The starting design is a 75-residue helical minibinder that rests its first and third helices against a DUF2470 domain-containing protein from Entotheonella.

Target sequence: MTDNRFDPETERYMVDYMNQNHSASVYWYARTYGDLWDAENASMLSIDKEGMELNVEMPDGERQIRIVFDHVLEDDDDAQSTLIEMSMKAREIIMNRAEQRRQEAG

Starting design: SNPWVDDLLDLILEYIEKKADNMSEEVVRKFENELYSQYEAFKAAMKKADPAEQAELEVEFVSKLKDIFERFKAQ

Modelled complex:
């Protein structure tokens, strides 16, 4: 059995928590992990043990993307810690991209 | 200030507070004090920094948050 969903109430709690309190992190997940650097906004639609679905506002309209975690989440605690780690890694991705673009221009 | 940096700090603090029910108050306070101390140092340094220094300070601060978070998880 490969159903990697959270309990619906738990999933709803996590989605609401991220959208209400941490929209800045969700926005950067879309830009970095989603490679959607011109995204204007993003929100979390769902989360399961393998990844999350985001709605992303682009200049030309909305789209949905899926971001896959680097491991199968064990529980909601692992989900929360993983999202924290992804926010930290997103900063590294931003800095590496800026340096790469500077070197390519030079 | 960088809203994303503030958001990351809040994510970590909220995680620590969630886990507090299963940890001693002394341990929780130690990690929260470390985070706040690093945040205060970061804010002070940012006030004196030019844009290039600010970028480096942000990277350094996130690295310190990562170290604290990893040590907290190892509790």
């Amino acid at each position: 059995m490969t159903d990697n969903r959270f309990d619906p109430e738990t999933e709803r709690y996590m989605v609401d928590y991220m959208n209400q309190n941490h929209s800045a992190s969700v926005y950067w997940y879309a830009r970095t992990y989603g490679d959607l650097w011109d995204a204007e906004n993003a929100s979390m639609l769902s989360i399961d043990k393998e990844g999350m679905e985001l709605n992303v506002e682009m200049p030309d309209g909305e789209r949905q993307i899926r971001i896959v975690f680097d491991h199968v989440l064990e529980d909601d605690d692992d989900a929360q810690s993983t999202l924290i780690e992804m926010s930290m890694k997103a900063r590294e991705i931003i800095m590496n991209r800026a340096e790469q673009r500077r070197q390519e221009a030079g | 200030s960088n809203p994303w940096v503030d958001d990351l700090l809040d994510l970590i603090l909220e995680y620590i507070e969630k886990k507090a029910d299963n940890m001693s108050e002394e341990v929780v306070r130690k990690f929260e004090n470390e985070l706040y101390s690093q945040y205060e140092a970061f804010k002070a340094a940012m006030k004196k920094a030019d844009p290039a220094e600010q970028a480096e300070l942000e990277v350094e601060f996130v690295s310190k948050l990562k170290d604290i978070f990893e040590r907290f998880k190892a509790q």

On binder helix 1, D7 and E14 hydrogen-bond to the target's loop residue H22, while Y15 lies against target I84 and its neighbors. Helix 3 follows the target helix bearing M88 and M95, with salt bridges to target E85 and R91. All structures and binding changes here are computed, with nothing measured at the bench. Each design makes a substitution in the reference, the best binder so far.

Problem: What does A55K, on helix 3, do to binding?

Solution: It is predicted to weaken it. Alanine only grazes target M95. Lysine packs against that methionine but brings a positive charge near target R102, and the repulsion probably outweighs the added contact.

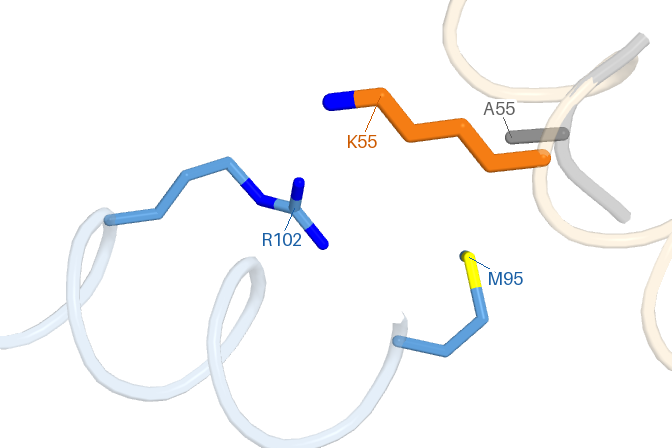
A55K beside target M95 and R102, with the old side chain gray, the new one orange and target residues blue. The close-ups each come from a single predicted structure, whose polar contacts are dashed; only those that persist from model to model count as bonds in the text.

Problem: How does Y15M fare on helix 1?

Solution: It gives a large predicted loss. Tyrosine hydrogen-bonds to target D77 and packs against D77, Q80, S81 and I84, whereas methionine keeps only Q80 and I84. Target D77 also switches its salt bridge from binder K19 to K18. The broad ring and its hydroxyl both seem useful on this partly polar patch.

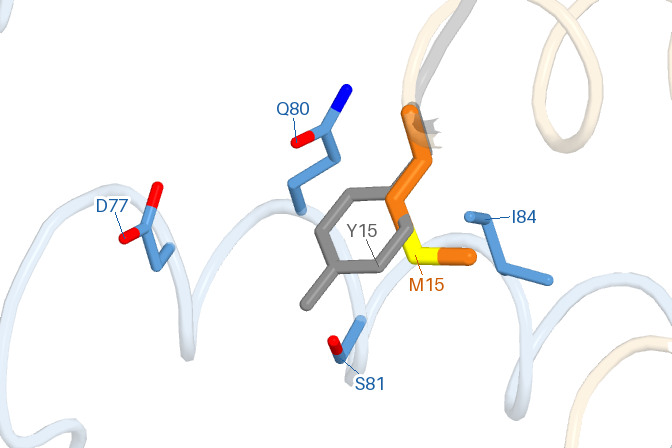
Y15M with target D77, Q80, S81 and I84.

Problem: What follows from K66F on helix 3?

Solution: The design is predicted to bind worse. Both side chains lie against target M88, so the ring finds no new partner. Elsewhere, binder L11 gains target I84 and binder W4 loses target S87. These shifts do not clearly explain the result.

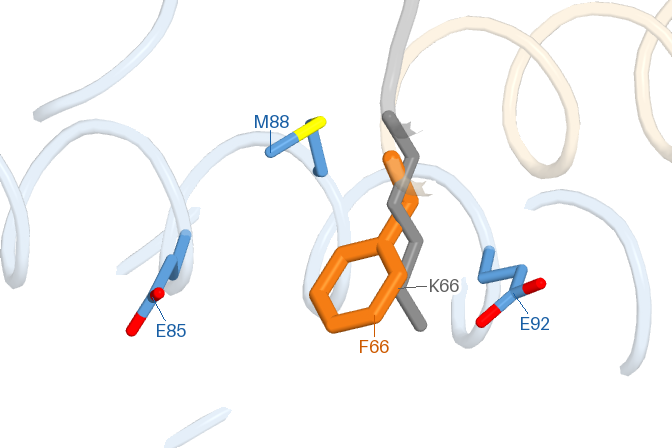
K66F with target E85, M88 and E92.

Problem: What happens when W4G removes a large side chain early in helix 1?

Solution: Binding is predicted to strengthen, and this design becomes the reference. Tryptophan covers target W28, S87, A90 and R91, while glycine just brushes W28 and R91. Binder L8 now reaches target W28, S87 and R91, although binder I12 leaves target I84. The bulky ring may have been keeping the leucine from settling in.

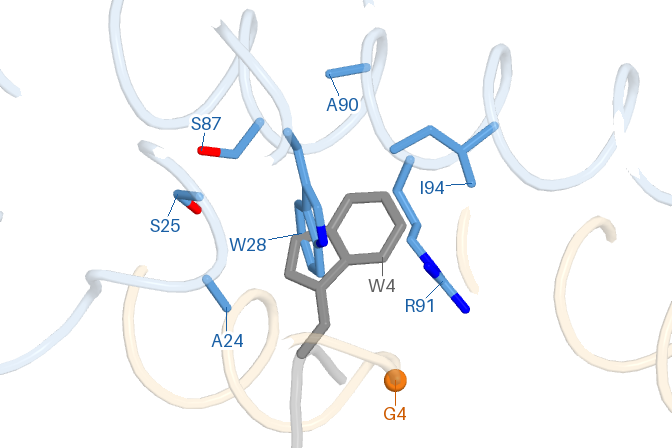
W4G with target W28, S87, A90, R91 and neighbors.

Problem: With G4 carried forward, what does K18R do on helix 1?

Solution: Predicted binding is essentially unchanged, so lysine stays. Both residues hydrogen-bond to target Q80. Arginine adds packing there, while binder V62 loses target M95, with no evident net benefit.

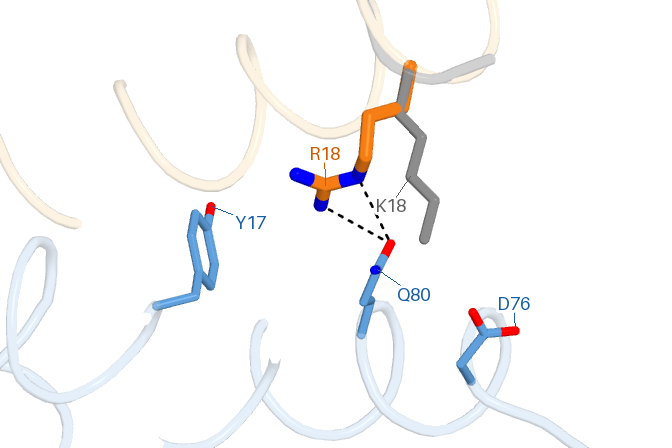
K18R with target Y17, D76 and Q80.

Problem: How does helix 3 respond to V62S?

Solution: The result is a predicted loss. In the reference, valine sits against target E92 and M95. Serine trades these for a hydrogen bond to target R91, and binder L8 loses target W28 and R91. The polar contact apparently cannot repay the lost packing.

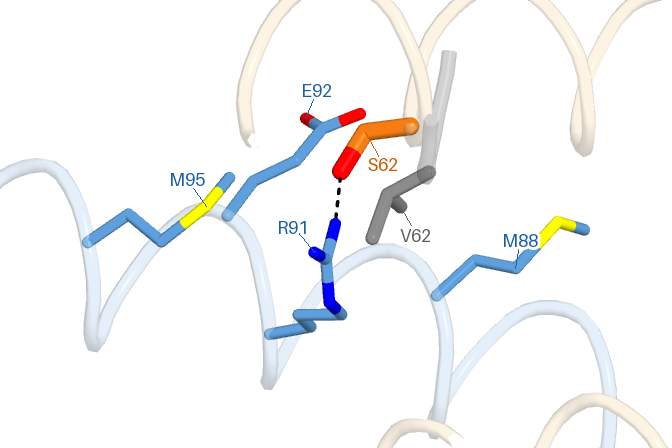
V62S with target M88, R91, E92 and M95.

Problem: What comes of lengthening an acidic side chain on helix 1 with D7E?

Solution: A predicted gain makes this the new reference. Glutamate keeps aspartate's hydrogen bonds to target H22 and S25 and its packing against H22 and A24, and also reaches target W28. The extra methylene plausibly supplies that reach without sacrificing the polar contacts.

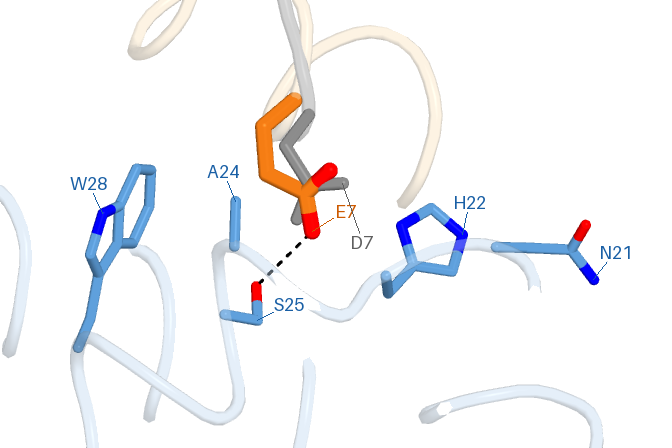
D7E with target N21, H22, A24, S25 and W28.

Problem: With G4 and E7 in place, how does L11M on helix 1 compare?

Solution: It is predicted to bind about as well, and leucine stays. Leucine touches target H22 and I84, and methionine adds target M18 and L83. The cost of ordering a more flexible chain may cancel the extra packing.

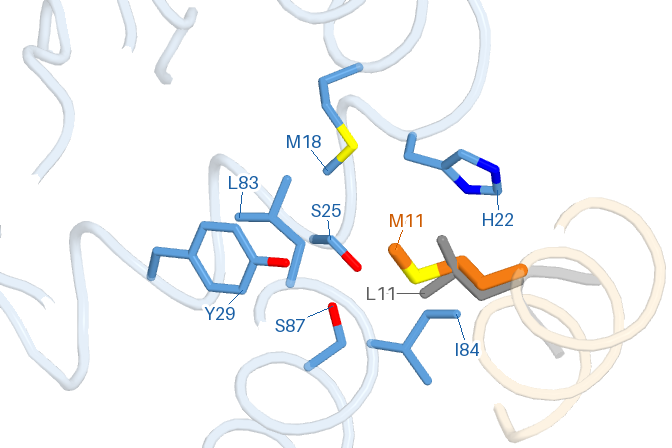
L11M with target M18, H22, L83, I84 and neighbors.

Problem: What is the effect of E70F on helix 3?

Solution: The prediction hardly moves, and the reference stands. Glutamate sits near the like-charged target E85, whereas phenylalanine removes that pairing and lies against target E85 and M88. The contacts look more favorable and leave the flat result unexplained.

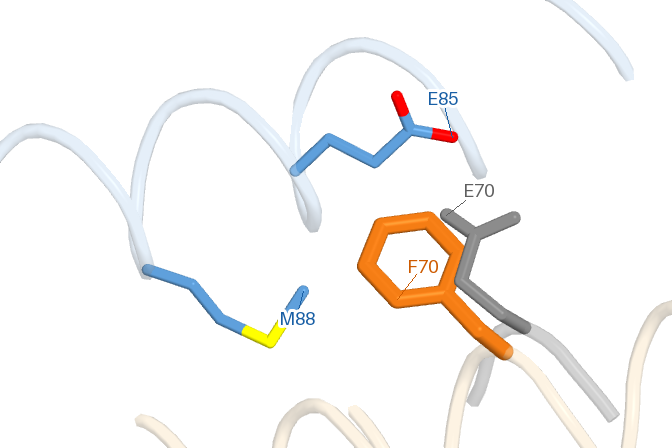
E70F with target E85 and M88.

Problem: What happens when E58G removes a side chain from helix 3?

Solution: It is predicted to weaken binding. Glutamate forms a salt bridge with target R91 and packs against target M95, while glycine retains only a glancing touch of M95. Those losses are the likely cause, and glycine may also loosen the helix.

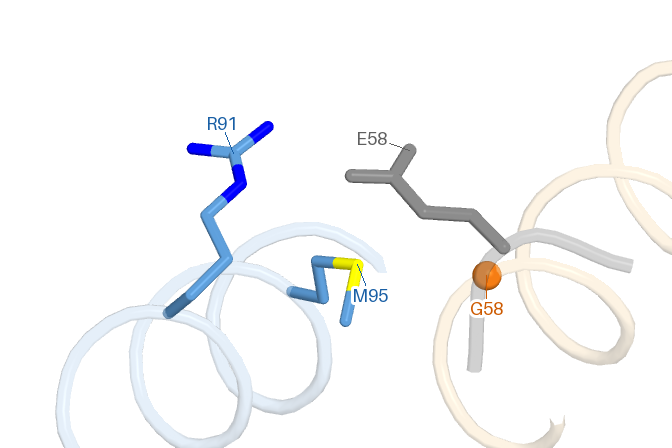
E58G with target R91 and M95.

Problem: How does an aromatic ring fare on helix 1, in L11F?

Solution: Predicted binding stays level, so the substitution is not kept. Phenylalanine retains leucine's contacts with target H22 and I84 and adds target Y17, M18, L83 and S87. The site seems to have room for a larger hydrophobic group without rewarding it.

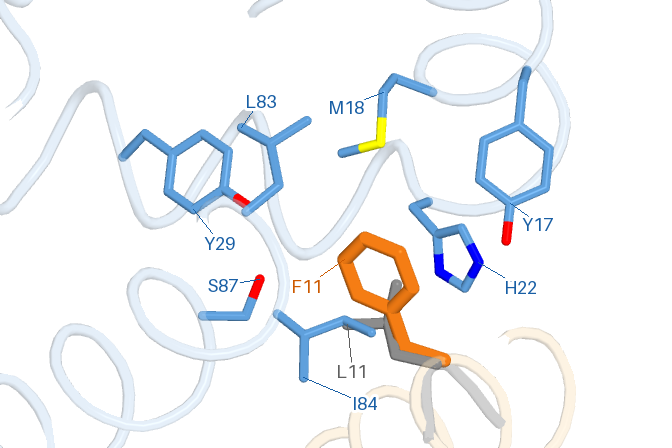
L11F with target Y17, M18, H22, Y29, L83, I84 and S87.

Problem: And what of L11D at the same position?

Solution: The predicted loss is large. No reliable bound arrangement emerges, so aspartate's contacts cannot be read. Leucine, methionine and phenylalanine all cover target H22 and I84, which suggests that a short, charged group is costly to bury in this largely nonpolar site.

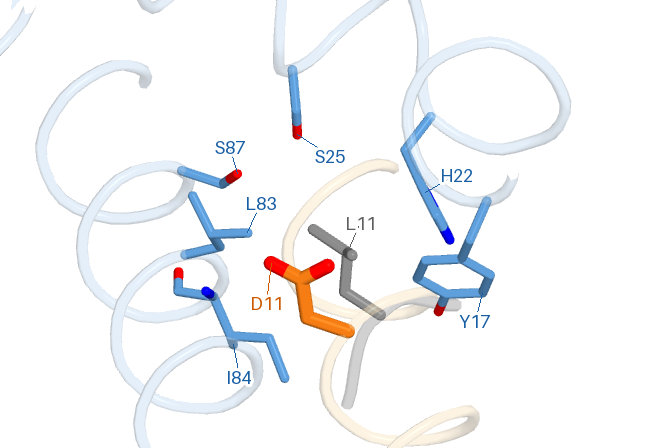
L11D laid onto the reference pose, with target H22, L83, I84 and neighbors.

Problem: What does Y15P do within helix 1?

Solution: This design is predicted to bind far worse, and its placement on the target is uncertain. Proline cannot reproduce tyrosine's hydrogen bond to target D77 or its broad packing. It also lacks the backbone amide hydrogen that a helix uses, so it may distort helix 1.

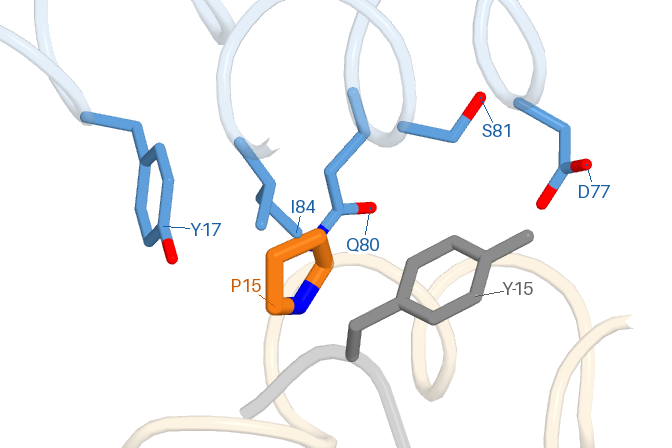
Y15P laid onto the reference pose, with target Y17, D77, Q80, S81 and I84.

Problem: How does Y15Q compare with the reference?

Solution: It brings a predicted loss. Of tyrosine's target partners, D77, Q80, S81 and I84, glutamine keeps only I84, and binder K18 loses its hydrogen bond to target Q80. Like methionine, this flexible chain appears unable to stand in for the ring.

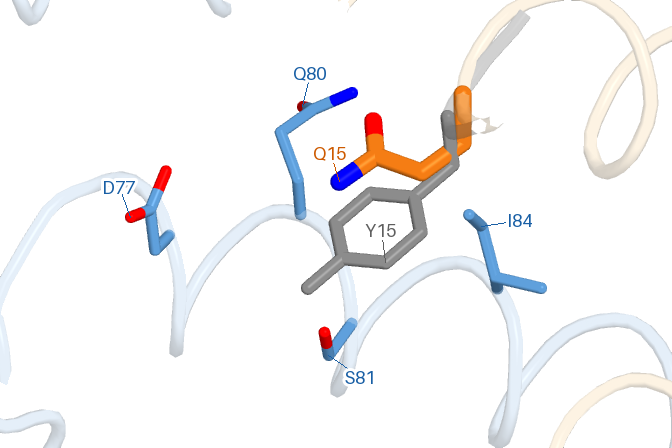
Y15Q with target D77, Q80, S81 and I84.

Problem: What follows when E70Q neutralizes a charge on helix 3?

Solution: There is no appreciable predicted change, and glutamate stays. Glutamine replaces the like-charge pairing with target E85 by a hydrogen bond. Since phenylalanine makes little difference either, this position probably contributes little.

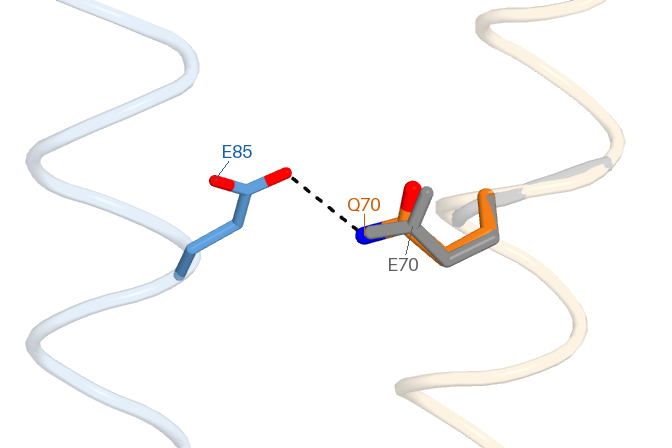
E70Q with target E85.

Problem: What does reversing a charge on helix 3 with K66E do?

Solution: The design is predicted to bind much as the reference does, and is not adopted. Lysine's salt bridge to target E92 gives way to a like-charge pairing, while contact with target M88 survives. That bridge may be worth little, as is common when water screens surface charges.

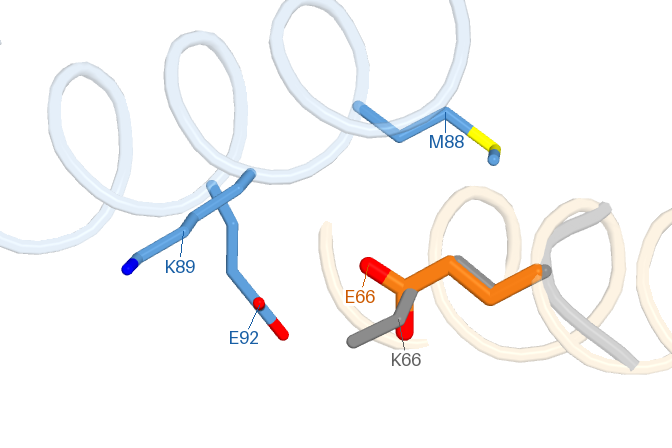
K66E with target M88, K89 and E92.

Problem: What does reversing a charge on helix 1 with E7R do?

Solution: It is predicted to weaken binding greatly. Glutamate's hydrogen bonds to target H22 and S25 vanish, along with its packing against H22, A24 and W28. Arginine instead bonds to the backbone of target N21. The site appears to suit a hydrogen-bond acceptor, which both acids provide and arginine's side chain does not.

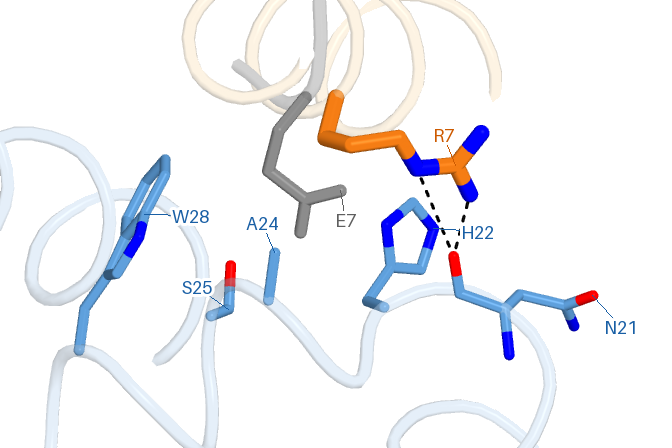
E7R with target N21, H22, A24, S25 and W28.

Problem: How does K73I fare near the end of helix 3?

Solution: Predicted binding is about the same, so lysine remains. Its salt bridge with target E85 dwindles to a faint isoleucine contact, but binder E70 also ceases to sit near E85. The two effects may offset each other, or both may be small.

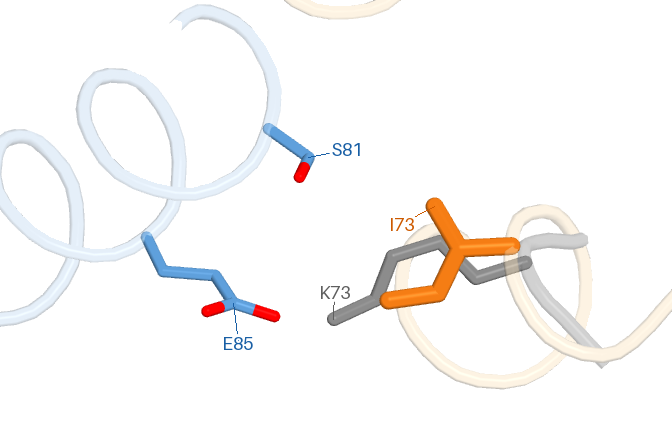
K73I with target S81 and E85.

The best design overall carries W4G and D7E. It is predicted to bind far better than the starting design, with a confidently modelled interface.

Final design: SNPGVDELLDLILEYIEKKADNMSEEVVRKFENELYSQYEAFKAAMKKADPAEQAELEVEFVSKLKDIFERFKAQ

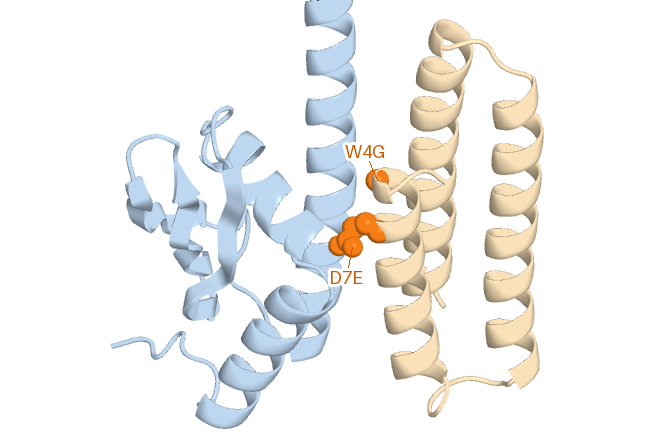
The final complex, with the target pale blue, the binder pale orange and the W4G and D7E substitutions as orange spheres.

Against this target, the predictions favor a binder anchored by helix 1. Position 7 calls for an acid, preferably glutamate, to bond with target H22 and S25 and reach W28. Position 11 needs a hydrophobic side chain against target H22 and I84, with leucine, methionine and phenylalanine about equal. Tyrosine is the best residue tried at 15, spanning target D77 to I84. Glycine is preferred to tryptophan at 4, apparently because it lets binder L8 settle against the target.

On helix 3, the predictions favor glutamate at 58, paired with target R91, and valine at 62, against target E92 and M95. Binder F69 also covers target I84 and M88, though no substitution tests it, while the charges at 66, 70 and 73 seem to matter little. The choices to avoid are arginine at 7, aspartate at 11, methionine, glutamine or proline at 15, lysine at 55 near target R102, phenylalanine at 66, and trimming 58 to glycine or 62 to serine.